# Designing a minibinder against a virion structural protein

The surface our binder covers is a stretch of beta sheet bordered by helices and loops, with hydrophobic side chains lying beside charged and polar ones. It belongs to our target, a virion structural protein from Gammaproteobacteria.

Target sequence: MSAPLDTTVIEQRLRDAVKDLQQVKGAAEFAAVTSLGSYRVPSAYVVLAREEGTDDPNGQPGRRPSGKQQAKVTFGVITAVRNYRDSTGAQAARDASPLIGQVREALMGWQPADRSMRPIGWLQGDVLDYDASVLLWIDVFTTTHFIGGNAP

Starting binder, 93 residues: MRRDFREFLERMDAFEGRGSPEMDRELRRLKRILRRAAEEDDLSDEGGREIVRYFWRFMREQGVDPQEILEAIIQLLDLLRSFPSYRAAQRRR

Structure prediction before any mutation:
């Protein structure tokens, strides 16, 4: 299979492992939210950012290419949380730390049983947006999956 | 000024005139904040949050696809992490 990484696997992992999330959705649902006031809280959205081939485009020296290539995938988990009385977002970010930690713990090092991707790594996180009532947090993750050949 | 900052600022020029006069004024303010941060070799956590929030909102209002926005945000965060104060605040996470 050469399709982009299927984020629904990651969405389901978050639903299973982070019970405090009211809902977990994908890019289409995230795109449909038009204002901060419209987010359900707490919720998370999984969105692909980038997929990039990294290995074996020409195969190893002395061997013909396998037709299988690694692709590095970068994706974001956007977490919507309640903000109370903080116009700068700093306190809401600190107050969200337990939930953000649960999301990170659910994904860092996790690999689906079918091994369709390598264990997920964490890259960075920060505040994405905020107003008086809602804060959006982003955590950026990476993984590798194989495309072409006999990739899962 | 560092080449990566210059290139980022040049890309921000493409936003000029595409929004309201208030949006353009805020864009010019943020470009000055970034330029000063590059000259002083530091950027506060709050300053970084303001820059990310503006960039995110502008791209959402322009109807940019979420995947493309996230790609741009990741590049922006990488740039901002080059500043000690901003980077230190991120490590609390």

The binder's third helix lies against target residues Val127 to Tyr130 and reaches Phe30. Its fourth helix crosses the target's Val47, Ala49, Ile78 and Val140, and its fifth meets target Asp126. We compare each design with the best so far, called the reference. All structures and binding effects here come from computation, not experiment.

1. Is the predicted effect of Q67R/I74Q on affinity positive, negative, or null? Null, so the starting binder remains the reference. In helix 4, Gln67 touches target Leu48 and Ala49 and hydrogen-bonds to the latter's backbone, whereas Arg67 rests against Val47. Gln74 gives up isoleucine's contact with target Val140, but its backbone bonds to Gln124. The losses and gains may cancel.

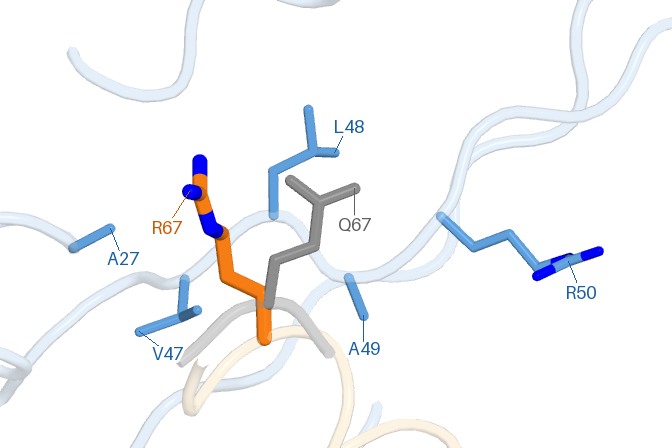
Q67R beside target Val47, Leu48 and Ala49, with the old side chain gray, the new one orange and target residues blue. Only one of the repeated predictions is pictured each time, with dashes for its possible hydrogen bonds; the text follows the consensus of the predictions, so the two can differ.

2. Does R57H/L77H strengthen or weaken the modelled complex? It does neither, and the reference stands. In helix 3, His57 hydrogen-bonds to target Asp129, replacing arginine's salt bridge there and its bond to the Tyr130 backbone. In helix 4, His77 keeps leucine's contact with target Asp126 and trades Gln124 for a bond to the Val127 backbone. Histidine's polar ring seems an adequate partner for this strand.

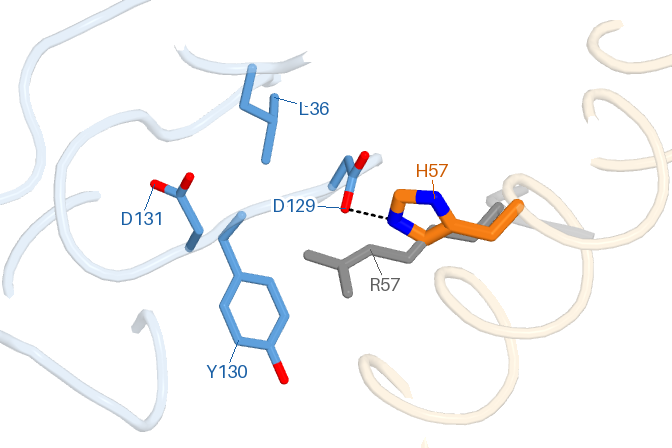
R57H beside target Asp129, Tyr130 and Asp131.

3. Should we expect R60K/Q67F to bind worse than the reference? Yes, worse, so we leave it behind. Lys60, in helix 3, preserves the bond to the target's Val33 backbone. Phe67 touches target Leu48 but loses Ala49, and its ring cannot hydrogen-bond as glutamine does. The binder's Arg49 also slips off target Ala90. Either change could be responsible.

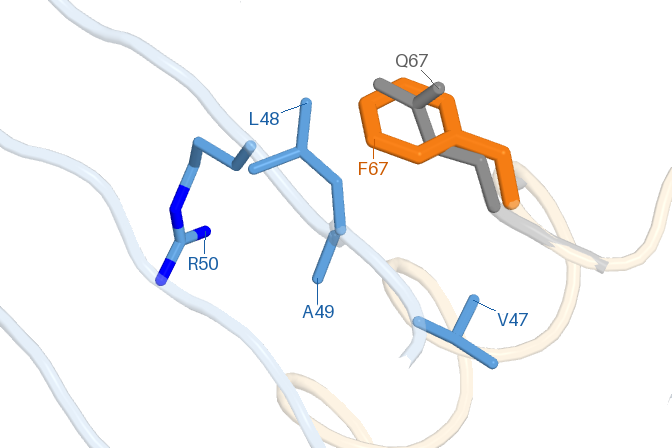
Q67F with target Leu48, Ala49 and Arg50.

4. How is predicted binding affected by W56F/Q90R? Positively, and this design becomes the reference. In helix 3, Phe56 keeps tryptophan's contacts with target Phe30, Leu128 and Asp129 and adds Leu136. In helix 5, Gln90 only grazes the target, while Arg90 forms a salt bridge with Asp126 and bonds to the Gly125 backbone. A better-fitting ring and a complementary charge are both plausible causes, and we cannot separate them.

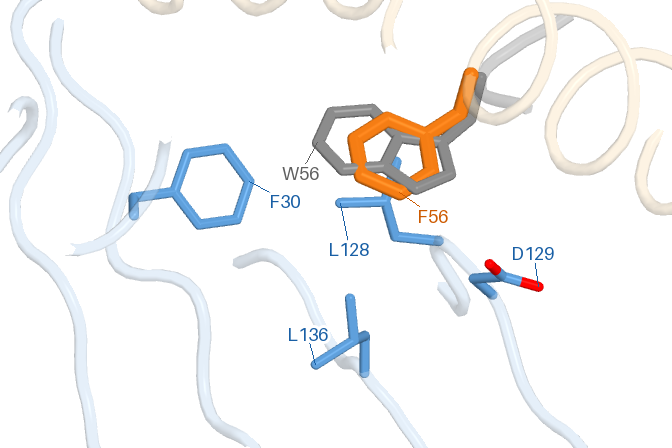
W56F among target Phe30, Leu128, Asp129 and Leu136.

5. Should we prioritize R60D/Q67M/L70Q/R93P when choosing binders to make? No, set it aside; predicted binding falls sharply. No reliable placement on the target emerges, so we can reason only from the reference. There, Leu70 sits among target Val47, Ala49, Ile78 and Ile138, a greasy patch likely to suit glutamine poorly. Aspartate probably cannot replace Arg60's bonds to target Tyr39 and nearby backbone. The changes at Gln67, which touches target Leu48 and Ala49, and at the loosely engaged terminal Arg93 may also contribute.

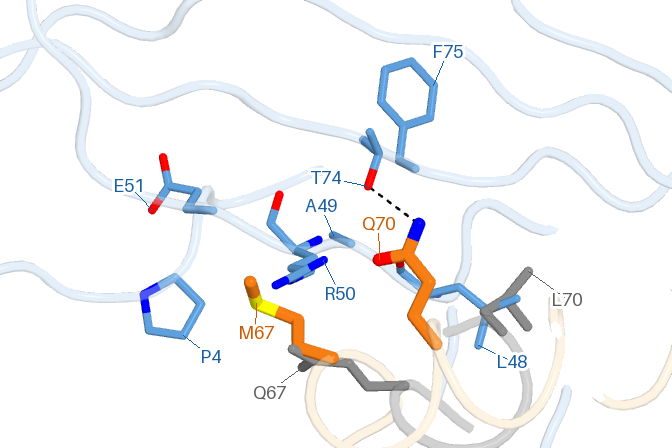
L70Q and Q67M, shown with target Leu48, Ala49, Arg50 and Thr74.

6. Is the computed effect of R60M/L77F on affinity positive, negative, or null? Null, and neither change is kept. Met60 exchanges arginine's hydrogen bonds for nonpolar contact with target Phe30. Phe77 retains target Gln124 and Asp126 and extends to Ile138. Extra packing may offset the lost bonds, or both positions may simply be tolerant.

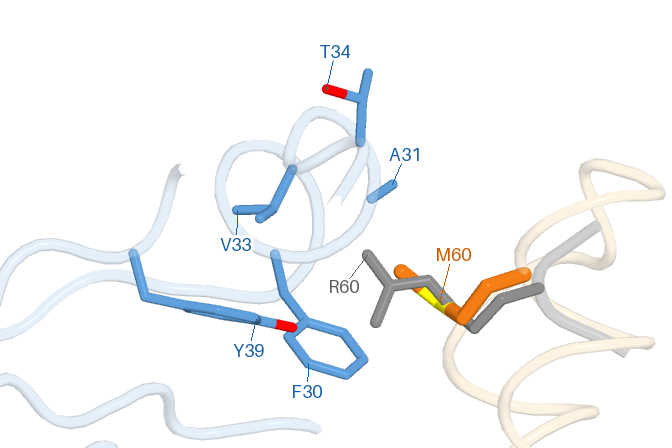
R60M near target Phe30, Val33 and Tyr39.

7. Does F56W/Q67L/L70H/D78S strengthen or weaken the predicted complex? It weakens it greatly, so we keep the reference. His70 brings a polar ring to the hydrophobic patch, gaining target Phe30 but losing Ala49 and Ile138. Leu67 shifts from the target's sheet to Ala27 and Ala31, and Ser78 drops aspartate's bond to target Gln124. Although Trp56 adds a bond to target Asp129, the binder's Val52 and Arg53 lose contacts along that strand. Polarity at position 70 is a reasonable suspect, though it is not tested alone.

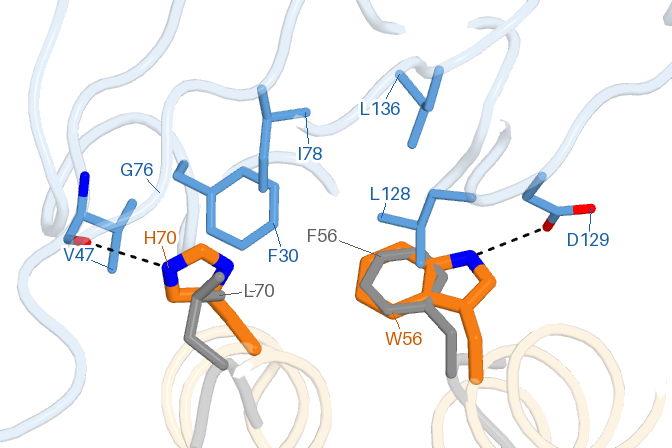
L70H and F56W with target Phe30, Val47, Ile78 and Leu128.

8. Would we expect Q67A/E68A/E71Q/R81M to bind worse than the reference? No, about the same, and nothing carries forward. All four changes lie in helix 4. Ala67 merely brushes the strand that glutamine rests on, and position 68 has no lasting contact either way. Gln71 swaps a salt bridge with target Arg50 for packing there and a bond to the Ala49 backbone, while Met81 lets go of target Gln124. The original polar contacts appear dispensable or replaceable.

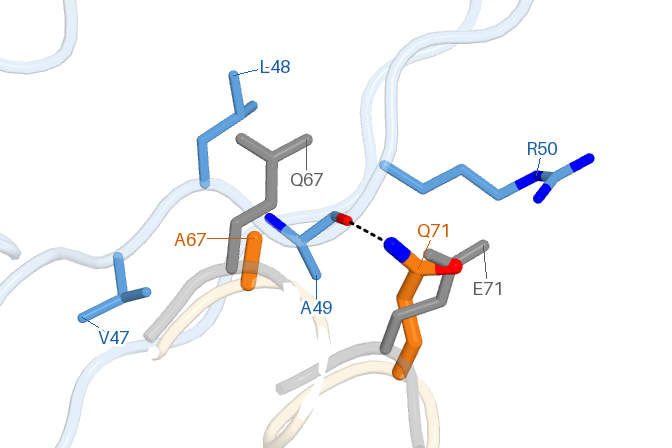
Q67A and E71Q along target Val47 to Arg50.

9. How does R49K/F56V/P66N/L70F affect modelled binding? Negatively, so the reference holds. Val56 touches only target Leu128, giving up the ring's contacts with Phe30, Asp129 and Leu136. Phe70 gains target Phe30 and loses Ile138. Lys49 gains a bond to the target backbone at Thr88, and Asn66 replaces proline's packing with one at Ala27. The space left unfilled at position 56 may outweigh these new bonds.

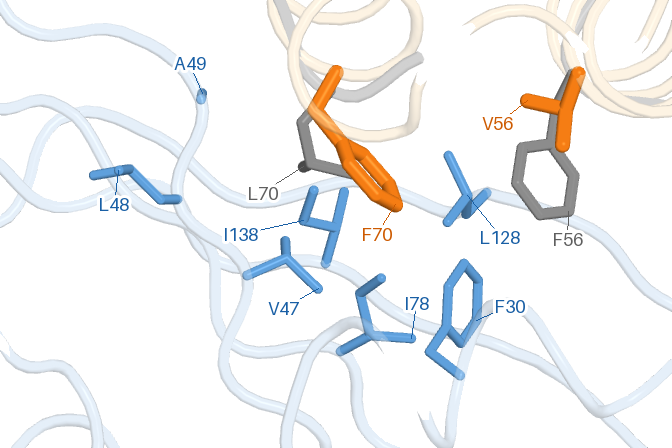
L70F and F56V with target Phe30, Val47, Ile78 and Leu128.

10. Does Q67V/I74L deserve priority among binders to make? No, pass it over; computed binding falls. Val67 keeps target Ala49 but loses Leu48, and Leu74 touches target Val140 just as isoleucine does. These small differences do not really explain the result.

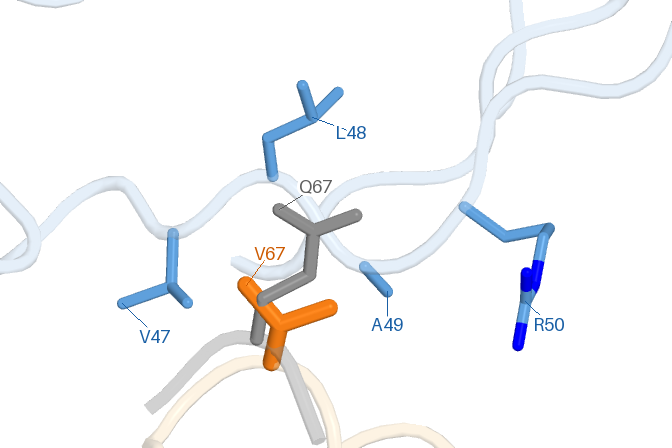
Q67V beside target Leu48 and Ala49.

11. Is the expected effect of F8L/R36E/L70F/E71D on affinity positive, negative, or null? Positive, and all four changes enter the reference. Phe70 keeps leucine's contacts with target Val47, Ile78 and Ile138, loses Ala49, and reaches Phe30 and Leu128. Asp71 preserves the salt bridge with target Arg50. Positions 8 and 36, in helices 1 and 2, make no sustained target contact, though they could act through the fold. Broader hydrophobic coverage may help, and here, unlike in design 9, the binder still has Phe56.

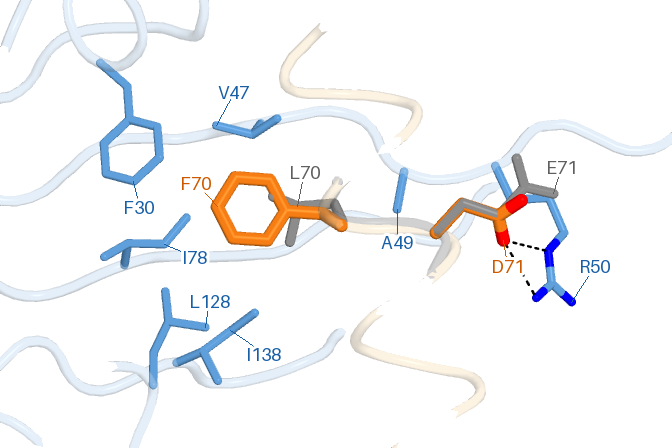
L70F and E71D with target Phe30, Arg50, Ile78 and Ile138.

12. Does Q67E/F70L/D71R/L77V strengthen or weaken the computed complex? Neither, so the reference is unchanged. Leu70 touches only target Val47 and Ala49, and Glu67 keeps only Leu48. Arg71 loses the salt bridge but lies against target Arg50 and bonds to the Ala49 backbone, while Val77 still meets target Asp126. New packing elsewhere, including the binder's Pro66 against target Ala27 and Phe30, may compensate.

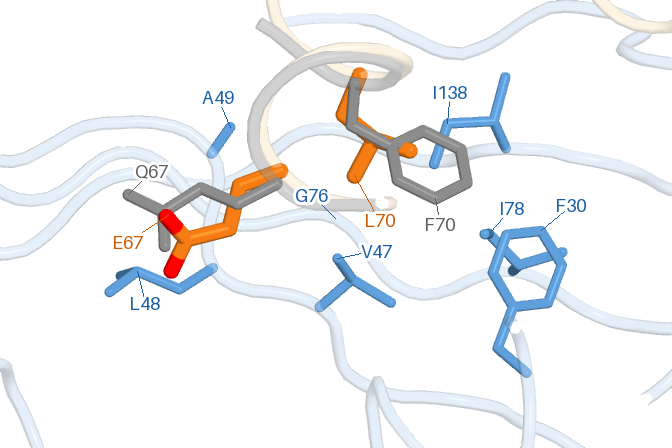
F70L and Q67E with target Val47, Leu48, Ala49 and Ile78.

13. Is F56L/R57E/Q67E/L77P predicted to bind worse than the reference? Yes, far worse, and we discard it. The bound arrangement is too uncertain to read contacts from, but chemistry suggests causes. Glu57 puts a negative charge where arginine pairs with target Asp129, Leu56 removes the ring beside target Phe30 and Leu128, and Pro77 probably distorts helix 4. Glu67, tolerated in the previous design, is a weaker suspect.

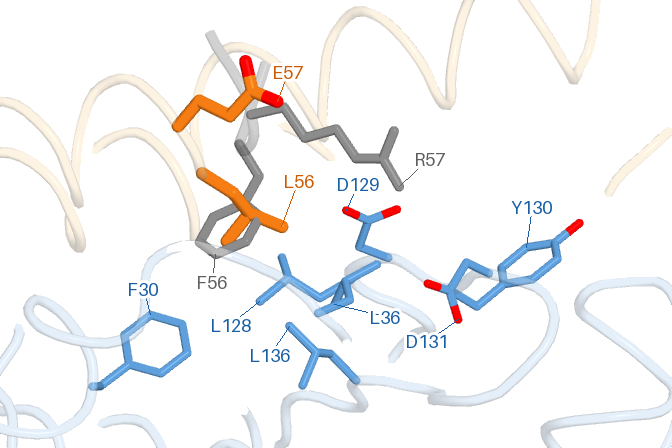
F56L and R57E, shown with target Phe30, Leu128, Asp129 and Tyr130.

14. How is predicted binding affected by Q67E/F70I? Positively, making this the new reference. Ile70 gives up target Phe30 and Leu128, keeps Val47, Ile78 and Ile138, and gains Ala49. Glu67 retains target Leu48 but leaves Ala49, which the binder's Asp71 now touches. The binder's Arg49 and Pro66 also pick up target Ala90 and Ala27, respectively. Compact isoleucine may let the helices seat better, although Glu67 could share the credit.

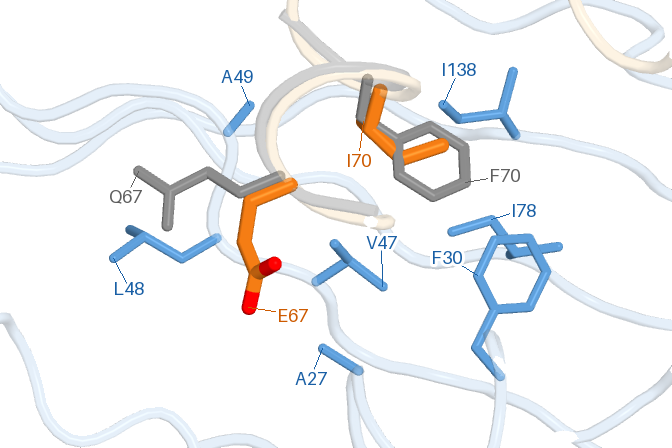
F70I and Q67E with target Val47, Leu48, Ala49, Ile78 and Ile138.

15. Should we prioritize R53T/D71I for making? No, predicted binding falls, and the reference stays. In helix 3, the shorter Thr53 still touches target Asp129 but loses arginine's packing and backbone bond at Tyr130. Ile71 keeps target Ala49 but forfeits the salt bridge with Arg50. The binder's Arg49 also loses target Thr88 and Ala90. Since designs 8 and 12 give up that salt bridge without apparent cost, position 53 is the likelier cause.

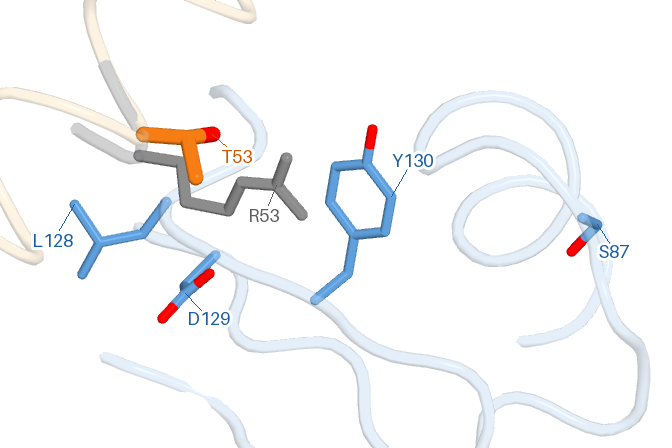
R53T beside target Leu128, Asp129 and Tyr130.

The best overall is design 14, which carries F8L/R36E/W56F/Q67E/L70I/E71D/Q90R and is predicted to bind far better than the starting binder, with a confidently modelled interface.

Final sequence: MRRDFRELLERMDAFEGRGSPEMDRELRRLKRILREAAEEDDLSDEGGREIVRYFFRFMREQGVDPEEIIDAIIQLLDLLRSFPSYRAARRRR

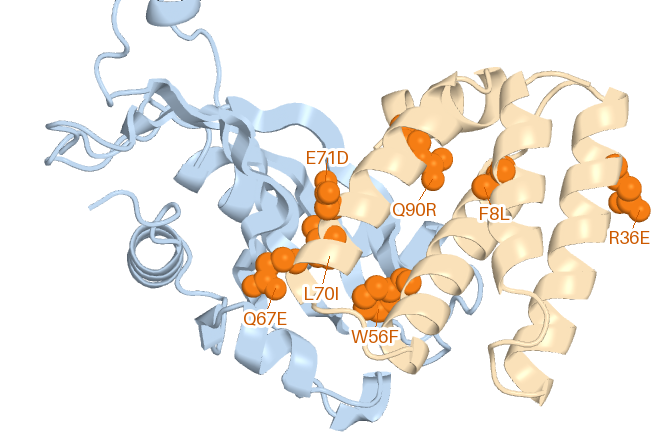
The final complex, with the target pale blue, the binder pale orange and side chains that differ from the start as orange spheres.

What, then, does this target want? The predictions favor a hydrophobic center built on two binder positions: phenylalanine at 56, against target Phe30, Leu128 and Leu136, and a nonpolar residue at 70, over target Val47, Ala49, Ile78 and Ile138. Isoleucine fills that second place in the best design, though leucine and phenylalanine also serve. The binder's Val52, Ile73 and Ile74 extend this packing to target Leu128 and Val140.

Around that center, the predictions favor arginines at binder positions 53, 57 and 90, facing the target's acidic Asp126 and Asp129 and the backbone of Tyr130. Binder positions 60, 67, 71 and 77 accept more variety, though not every replacement. The features to avoid appear to be a polar residue at 70, a smaller aliphatic one at 56, a short side chain at 53, an acid at 57 and proline within helix 4. Each of these lessons is an inference, because every design makes several changes at once.